Researcher: What is the target, and where does the antibody sit on it?

Modeller: It is a pyridoxamine 5'-phosphate oxidase family protein from Varibaculum. The antibody Fv covers its N-terminal strand and helical stretch, along with part of the C-terminal loop. All structures and binding effects here are computed predictions, not experimental results.

Researcher: The target sequence is: MTIPVPLYRLPEAMACFNSASLITLPYGAHVKVHTVDPILEDGRLVIRNARDSALRNGAANPNVTLIWQSPYPHGWSLVVDGQAWANGPNLMIDYESGILHRPRYHNDGPQWVWQDGERPPQ

The starting antibody, numbered sequentially along each chain, is: VH: QITLKESGPTLVKPTQTLTLTCTFSGFSMEWDLMGLSWIRQPPGKALEWLASIYGNDIKYNNPSLKSRLTVTKDTSKNQVVLTMTNMDPVDTATYYCARLGGIFEETHGFDIWGQGTLVTVSS VL: DIQMTQSPSSLSTSVGDRVTITCRASQDISDFLAWYQQKPGKAPKLLIYAADKLYSGVASRFSGSGSGTDFTFTISSLQPEDVATYFCQQNLRLPFTFGQGTKLEIK

Here is the predicted structure of the unmutated complex.
Amino acid sequence: MTIPVPLYRLPEAMACFNSASLITLPYGAHVKVHTVDPILEDGRLVIRNARDSALRNGAANPNVTLIWQSPYPHGWSLVVDGQAWANGPNLMIDYESGILHRPRYHNDGPQWVWQDGERPPQ
Amino acid sequence: QITLKESGPTLVKPTQTLTLTCTFSGFSMEWDLMGLSWIRQPPGKALEWLASIYGNDIKYNNPSLKSRLTVTKDTSKNQVVLTMTNMDPVDTATYYCARLGGIFEETHGFDIWGQGTLVTVSS
Amino acid sequence: DIQMTQSPSSLSTSVGDRVTITCRASQDISDFLAWYQQKPGKAPKLLIYAADKLYSGVASRFSGSGSGTDFTFTISSLQPEDVATYFCQQNLRLPFTFGQGTKLEIK
């Protein structure tokens, strides 16, 4: 099951998750994965004080993916593809596309990311 | 049962500030994080989206009106407030509060609307 | 901004007839298109979302089709209660934009 996420709905989707995994593409090697906490500023994703390898990889190959995993069994994942570039110590990511994803056979999981009684008040 | 209701003045003079309140029930902005939008319709004309505010306080304003619009929320009162400065006769319209459908239901449309309130701007 | 253009602007037809309204976007909006019905003095009602998905509780005589820039809204057999203005709306990008509407009347 795949639900498209336009940029203007990204705040809704991101709020349902915790940390993300950033995937960058080194040339001639396995992908590099970092745990990150992206923020959305002025329609752009920002990873402040990114690791040196993430900055180097993003500068060399701007195609990056962010994935947020549900903490709950059979929950949704948020997958975002973007174009990255370094701005000093920060990795900037221009939003290209996003989806909420769950295999059809995981339809017994939560209807949304939080279970009843577990969503924190704001 | 989900309901939205707009309230505020029906007559405003040019240059005055309009303040409209949307009172909602039957859902929680904190739980859904999808907020409420303000949409207006001048008599006999197309709908125009004005602004949106989410439960996590993310806000979007129509760029054509950006400096004139302020949207705020008070979730303890189940209210969203639109403030629009420097009103002009061309701003005469019915103002609606509307909810965008849930992201997990793939509903990319405004599925719940208030009844609307006509605001007339004239001397 | 993405402009939405509807055709025709008004339409008069008979009960039982098939009604077709088109909507064109100035840019590719994939299937991020909704159709609304609005009766005089009332708020719009959502009929179709994602170009072709029937909103809950909406009669099955209403349907939508299309993707990209060209979209069609159809009433398979017009009923007296379908007299209204119909709007398309894109929701791929902000600002959300609406078509100017098609006023539907019965002869």
């Amino acid at each position: 099951m795949t639900i498209p996420v336009p940029l203007y709905r990204l705040p809704e989707a991101m709020a349902c998750f915790n940390s993300a995994s950033l995937i960058t593409l080194p040339y001639g090697a396995h992908v590099k994965v970092h745990t990150v906490d992206p923020i959305l500023e002025d329609g752009r994703l920002v990873i402040r004080n990114a690791r040196d390898s993430a900055l180097r990889n993003g500068a060399a190959n701007p195609n990056v993916t962010l994935i947020w995993q549900s903490p709950y069994p059979h929950g949704w994942s948020l997958v975002v593809d973007g174009q990255a570039w370094a701005n000093g110590p920060n990795l900037m990511i221009d939003y290209e596309s996003g989806i909420l994803h769950r295999p059809r056979y995981h339809n017994d999981g939560p209807q949304w990311v939080w279970q009843d009684g577990e969503r924190p008040p704001q | 049962q989900i309901t939205l209701k707009e309230s505020g003045p029906t007559l405003v003079k040019p240059t005055q500030t309009l303040t409209l309140t949307c009172t909602f029930s039957g859902f929680s902005m904190e739980w859904d994080l999808m907020g409420l939008s303000w949409i207006r319709q001048p008599p006999g004309k197309a709908l125009e989206w004005l602004a949106s505010i989410y439960g996590n306080d993310i806000k979007y304003n129509n760029p054509s009106l950006k400096s004139r619009l302020t949207v705020t929320k008070d979730t303890s009162k189940n209210q969203v407030v639109l403030t629009m400065t420097n009103m002009d006769p061309v701003d005469t319209a019915t103002y609606y509060c509307a909810r965008l459908g849930g992201i997990f239901e793939e509903t990319h449309g405004f599925d719940i609307w208030g009844q609307g309130t006509l605001v007339t701007v004239s001397s | 901004d993405i402009q939405m253009t509807q055709s025709p602007s008004s339409l008069s037809t008979s009960v039982g007839d098939r009604v077709t309204i088109t909507c064109r976007a100035s840019q590719d909006i994939s299937d991020f298109l909704a159709w609304y019905q609005q009766k005089p003095g009332k708020a719009p009602k959502l009929l179709i979302y994602a170009a072709d998905k029937l909103y809950s509780g909406v009669a099955s005589r209403f349907s939508g089709s299309g993707s990209g820039t060209d979209f069609t809204f159809t009433i398979s057999s017009l009923q007296p209660e379908d007299v209204a203005t119909y709007f398309c709306q894109q929701n791929l990008r902000l600002p959300f934009t609406f078509g100017q509407g098609t006023k539907l009347e019965i002869k």

What happens with tryptophan in place of heavy Asp32 and asparagine in place of heavy Gly102?

Modeller: The variant ranks higher and becomes the reference, the design that further replacements build on and are compared with. Heavy Asp32 has no steady partner, whereas tryptophan lies against target Ala15 and Cys16. Heavy Asn102 reaches target Trp112, although heavy Trp31 loses that residue and target Arg119. Either larger side chain could help by burying more surface.

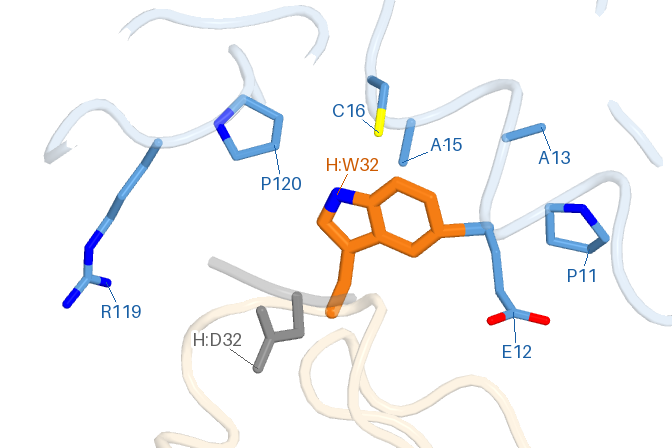
Tryptophan in place of heavy Asp32 near target Ala15 and Cys16, with the old side chain gray, the new one orange and target residues blue. These views use one predicted model apiece and draw its polar contacts as dashes; some don't hold up in repeat predictions, and the text doesn't count them.

Researcher: How about asparagine in place of heavy Trp31, leucine in place of heavy Glu106 and tryptophan in place of light Leu94?

Modeller: Predicted binding is greatly reduced. In the reference, heavy Glu106 meets target Ile3, light Leu94 meets target Tyr8, and heavy Trp31 grazes target Pro120. The variant cannot be placed reliably, so its contacts offer no explanation.

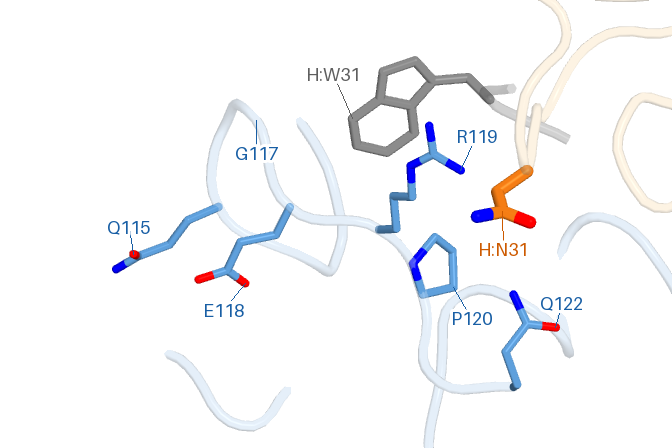
Asparagine in place of heavy Trp31, overlaid on the reference pose near target Arg119 and Pro120.

Researcher: And leucine in place of heavy Asn56, with tyrosine in place of heavy Asn102?

Modeller: That comes out behind. Heavy position 56 stays marginal, and the tyrosine only brushes target Arg9 and Trp112, where asparagine rests against Trp112. The extra bulk apparently brings no closer fit.

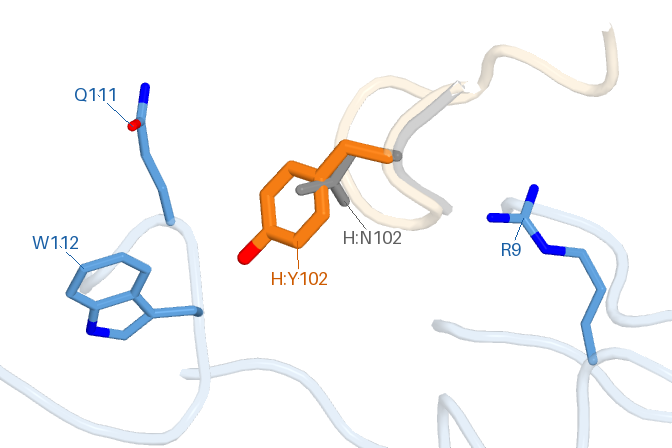
Tyrosine in place of heavy Asn102, with target Arg9, Gln111 and Trp112.

Researcher: What about asparagine in place of heavy Tyr60 and tyrosine in place of light Leu92?

Modeller: It ranks far lower. Heavy Tyr60 normally leans on target Tyr8, while light Leu92 skims target Pro6 and Tyr8. Removing one ring or adding the other might disturb that region, but there is no dependable pose to check.

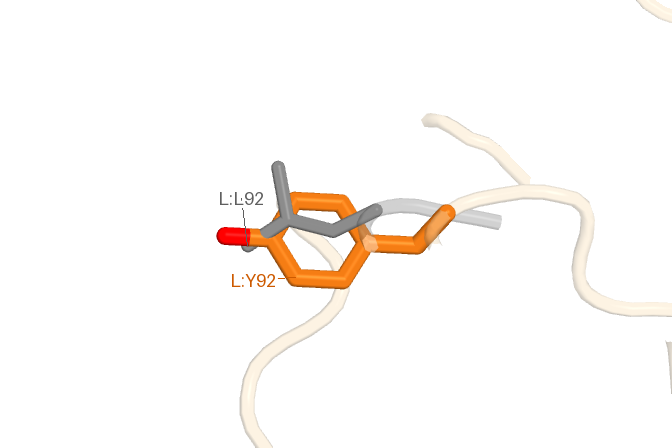
Tyrosine in place of light Leu92, with no target residue near enough to draw.

Researcher: Suppose the step is glutamine in place of heavy Ile103 and tryptophan in place of light Asn91?

Modeller: It falls far behind, and the pose shifts. Heavy Ile103 nestles among target Val5, Arg9 and Leu100, a largely nonpolar patch that glutamine fails to engage. Light Trp91 touches target Pro6, but the backbone hydrogen bond from that position to target Tyr8 disappears, as does the one from heavy Gly101 to target Arg9. Either replacement could be responsible.

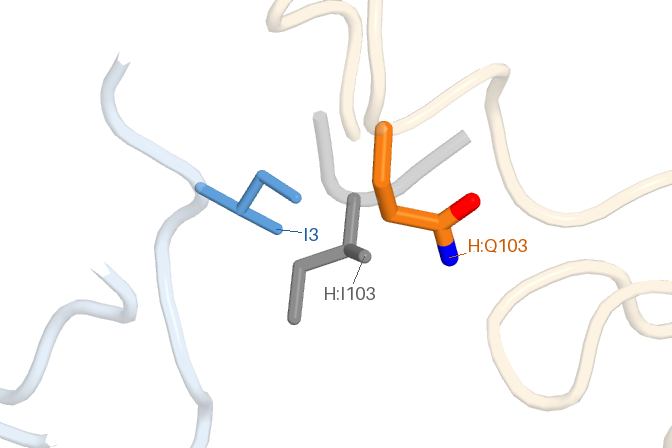
Glutamine in place of heavy Ile103 near target Ile3, with the reference overlaid on the variant's pose.

Researcher: What of aspartate in place of heavy Leu33, phenylalanine in place of heavy Ile58 and tryptophan in place of light Phe32?

Modeller: Predicted binding is sharply reduced. Both new rings keep their predecessors' partners. Heavy Leu33, however, contacts target Glu12, Cys16 and Trp112, while aspartate hardly reaches Glu12, whose like charge may repel it. Hydrogen bonds from heavy Thr107 to target Arg9 and heavy His108 to target Pro4 also vanish.

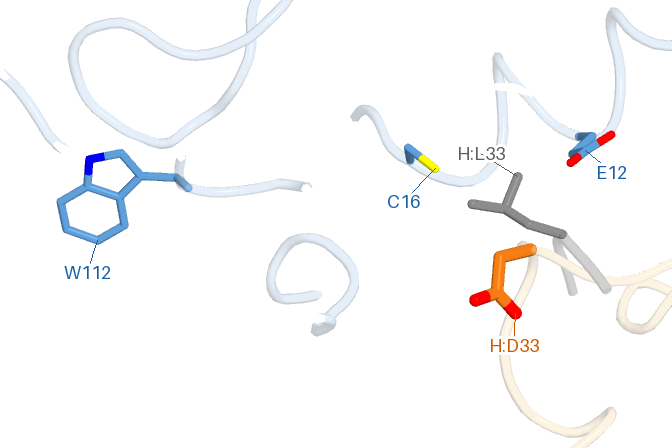
Aspartate in place of heavy Leu33, with target Glu12, Cys16 and Trp112.

Researcher: And isoleucine in place of both heavy Asn102 and light Phe96?

Modeller: This ranks much lower and adopts a different pose. Heavy position 102 moves from target Trp112 to Ile3, and light Ile96 retains little of the phenylalanine's contact with target Tyr8. Isoleucine branches close to the backbone, which may fit poorly at either position.

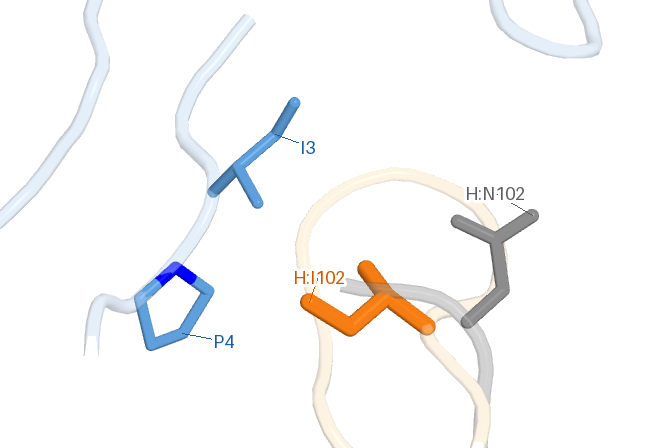
Isoleucine in place of heavy Asn102 near target Ile3 and Pro4, with the reference overlaid on the variant's pose.

Researcher: How does glycine in place of heavy Glu106 fare, with leucine in place of light Phe96?

Modeller: It comes out ahead, and both replacements enter the reference. Light Leu96 holds the contact with target Tyr8, while glycine mostly releases target Ile3. The pose shifts: heavy His108 settles against target Arg9, heavy Ile103 trades target Val5 and Leu100 for Ala13, and heavy Tyr60 leaves target Tyr8. Glycine's flexibility may allow this adjustment, though its effect is not isolated.

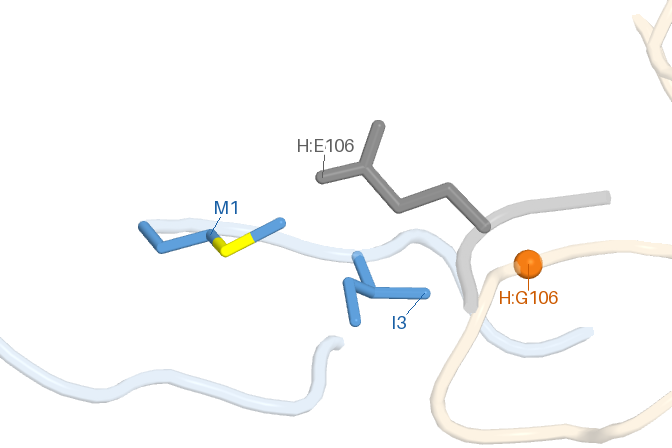
Glycine in place of heavy Glu106, with target Met1 and Ile3.

Researcher: What follows from glutamate in place of heavy Asn102 and phenylalanine in place of heavy His108?

Modeller: Predicted binding is reduced. Glutamate makes closer contact with target Trp112, and phenylalanine spreads over target Ile3, Pro4, Pro6 and Arg9. But its ring cannot form histidine's hydrogen bonds to Arg9 and the Pro4 backbone, and heavy Thr107 also loses its bond to Arg9. The added packing seems insufficient compensation.

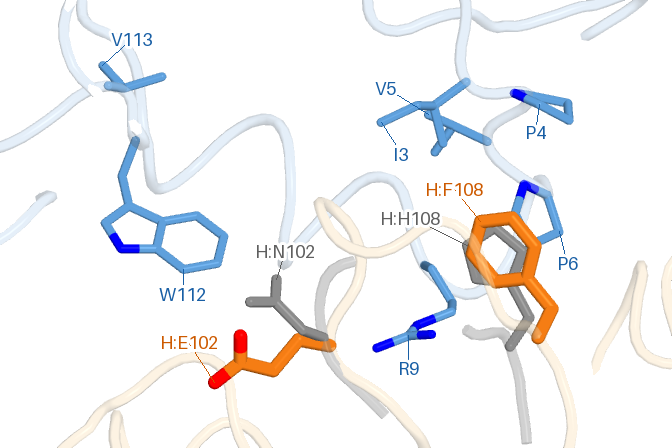
Phenylalanine in place of heavy His108 and glutamate in place of heavy Asn102, with target Pro4, Arg9 and Trp112.

Researcher: Consider aspartate in place of heavy Trp32, lysine in place of heavy Leu33 and threonine in place of light Asn91.

Modeller: That ranks higher and becomes the reference. Heavy Asp32, the starting residue, now forms a salt bridge with target Arg119, while heavy Lys33 covers target Ala15 and Cys16. Lysine's long chain plausibly takes over the tryptophan's packing, freeing its neighbour to pair charges. Light Thr91 makes a backbone hydrogen bond to target Tyr8, which also gains contacts from heavy Tyr54 and Tyr60, so no single replacement can take the credit.

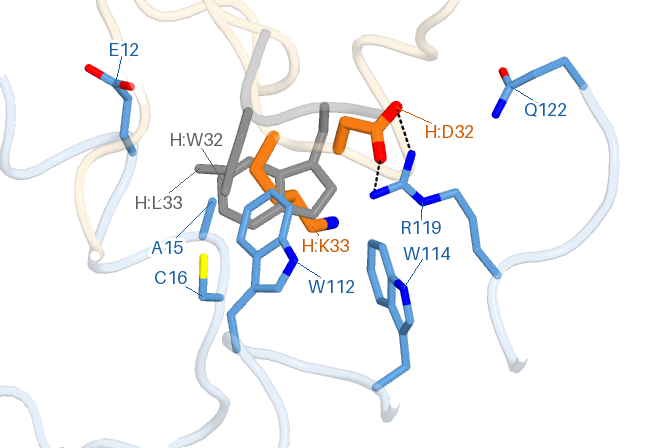
Aspartate in place of heavy Trp32 and lysine in place of heavy Leu33, with target Ala15, Cys16 and Arg119.

Researcher: What about threonine in place of heavy Trp31, with phenylalanine in place of heavy His108?

Modeller: The pair comes out behind. Small threonine gives up tryptophan's contacts with target Trp114 and Pro120, and the neighbouring salt bridge goes too. Phenylalanine again packs without histidine's hydrogen bonds. Both losses could matter.

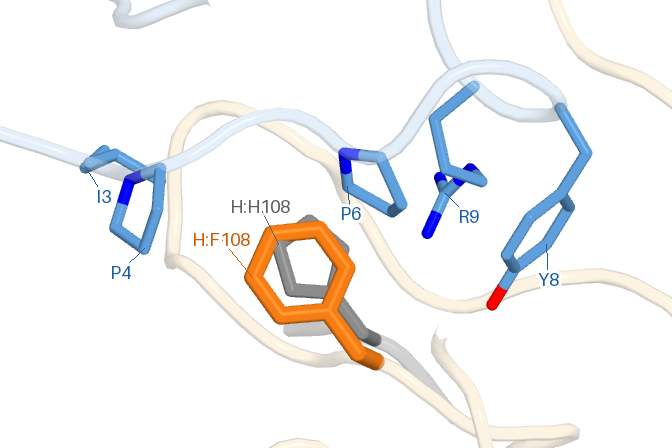
Phenylalanine in place of heavy His108, with target Ile3, Pro4, Pro6 and Arg9.

Researcher: And phenylalanine in place of heavy Tyr54, isoleucine in place of light Leu92 and arginine in place of light Leu94?

Modeller: The variant ranks far lower. Phenylalanine still meets target Glu12 but lacks the hydroxyl to bond with the target Tyr8 backbone. Charged light Arg94 only grazes Tyr8, where leucine sits snugly. Light Ile92 gains backbone hydrogen bonds with target Leu7 and Tyr8, apparently too little to offset these losses.

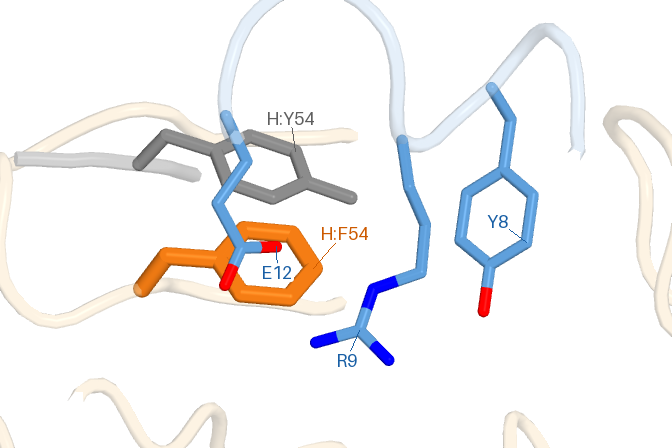
Phenylalanine in place of heavy Tyr54, with target Tyr8, Arg9 and Glu12.

Researcher: What does leucine in place of heavy Lys33 do, alongside aspartate in place of heavy Leu100?

Modeller: Predicted binding is essentially unchanged, so the reference stays. Heavy Asp100 exchanges packing for a hydrogen bond to target Tyr8 and a salt bridge with target Arg9. Heavy position 33 turns from target Ala15 and Cys16 to Trp112 and Trp114. Meanwhile, the heavy Asp32 salt bridge and heavy Tyr54 hydrogen bond disappear, so gains and losses may cancel.

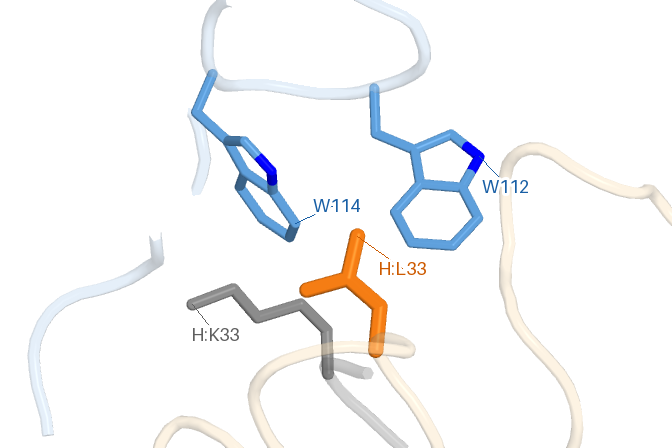
Leucine in place of heavy Lys33 near target Trp112 and Trp114, with the reference overlaid on the variant's pose.

Researcher: How about arginine in place of heavy Tyr54 and tyrosine in place of heavy Gly101?

Modeller: It comes out far behind, with no trustworthy placement on the target. In the reference, these positions hydrogen-bond to target Tyr8 and Arg9 respectively. A ring may not fit where glycine sits, but that is conjecture.

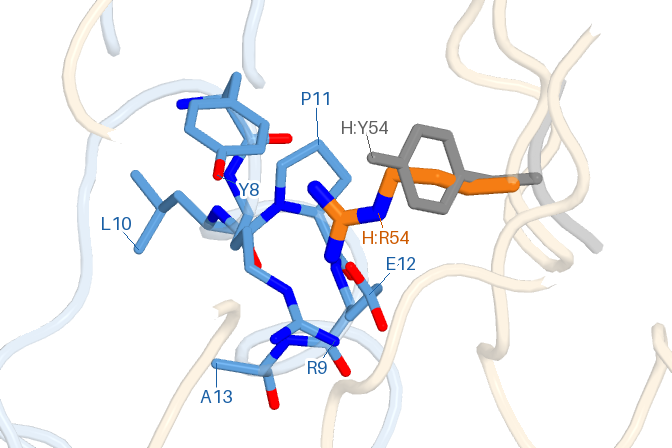
Arginine in place of heavy Tyr54, overlaid on the reference pose near target Tyr8, Arg9 and Glu12.

Researcher: And threonine in place of heavy Trp31, alanine in place of heavy Lys33 and phenylalanine in place of heavy His108?

Modeller: This step ranks lower. Threonine and phenylalanine forfeit the same interactions as before, the heavy Asp32 salt bridge is lost, and alanine seems too short to cover target Ala15 and Cys16 as lysine does.

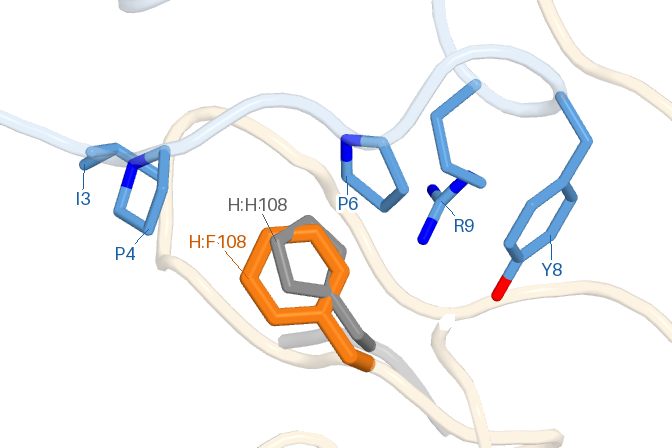
Phenylalanine in place of heavy His108, with target Pro4, Pro6, Tyr8 and Arg9.

Researcher: Which design ranks highest overall?

Modeller: The one carrying heavy Lys33, Asn102 and Gly106 with light Thr91 and Leu96. It ranks far above the start, with a confidently predicted interface. Its sequence is: VH: QITLKESGPTLVKPTQTLTLTCTFSGFSMEWDKMGLSWIRQPPGKALEWLASIYGNDIKYNNPSLKSRLTVTKDTSKNQVVLTMTNMDPVDTATYYCARLGNIFEGTHGFDIWGQGTLVTVSS VL: DIQMTQSPSSLSTSVGDRVTITCRASQDISDFLAWYQQKPGKAPKLLIYAADKLYSGVASRFSGSGSGTDFTFTISSLQPEDVATYFCQQTLRLPLTFGQGTKLEIK

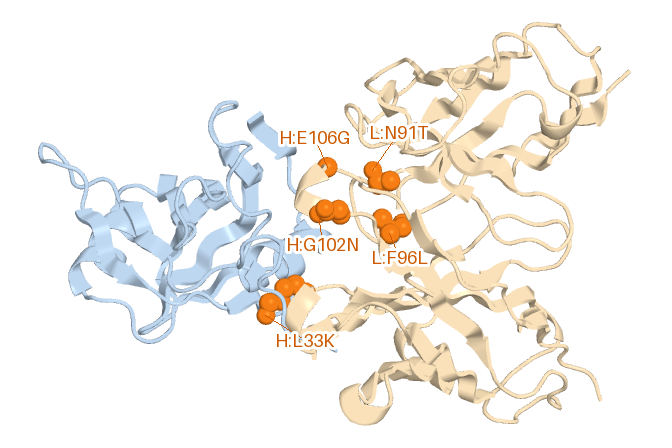
The whole final complex, with the target pale blue, the antibody pale orange and side chains that differ from the start as orange spheres.

Researcher: So what does this target want from a binder?

Modeller: The predictions favor surrounding target Tyr8 and Arg9 with both packing and hydrogen bonds. Tyr8 takes heavy Tyr54 and Tyr60, leucines at light 94 and 96, and the light Thr91 backbone. Arg9 takes heavy His108 and the backbones of heavy Gly101 and Thr107. Heavy position 100 touches both, and may accept leucine or aspartate.

Around that core, they favor nonpolar side chains at heavy 103 and 104 and an aromatic at light 32, against target Pro4 and Pro6. At the edge, heavy Trp31 and Asp32 offer a broad ring and a negative charge to the C-terminal loop, while a long side chain at heavy 33 covers the helix.

They disfavor designs with aspartate or alanine at heavy 33, glutamine at heavy 103, bulk at heavy 101 or light 91, arginine or tryptophan at light 94, or rings that cannot hydrogen-bond at heavy 54 and 108. These replacements all appear in combinations, so each individual preference remains an inference.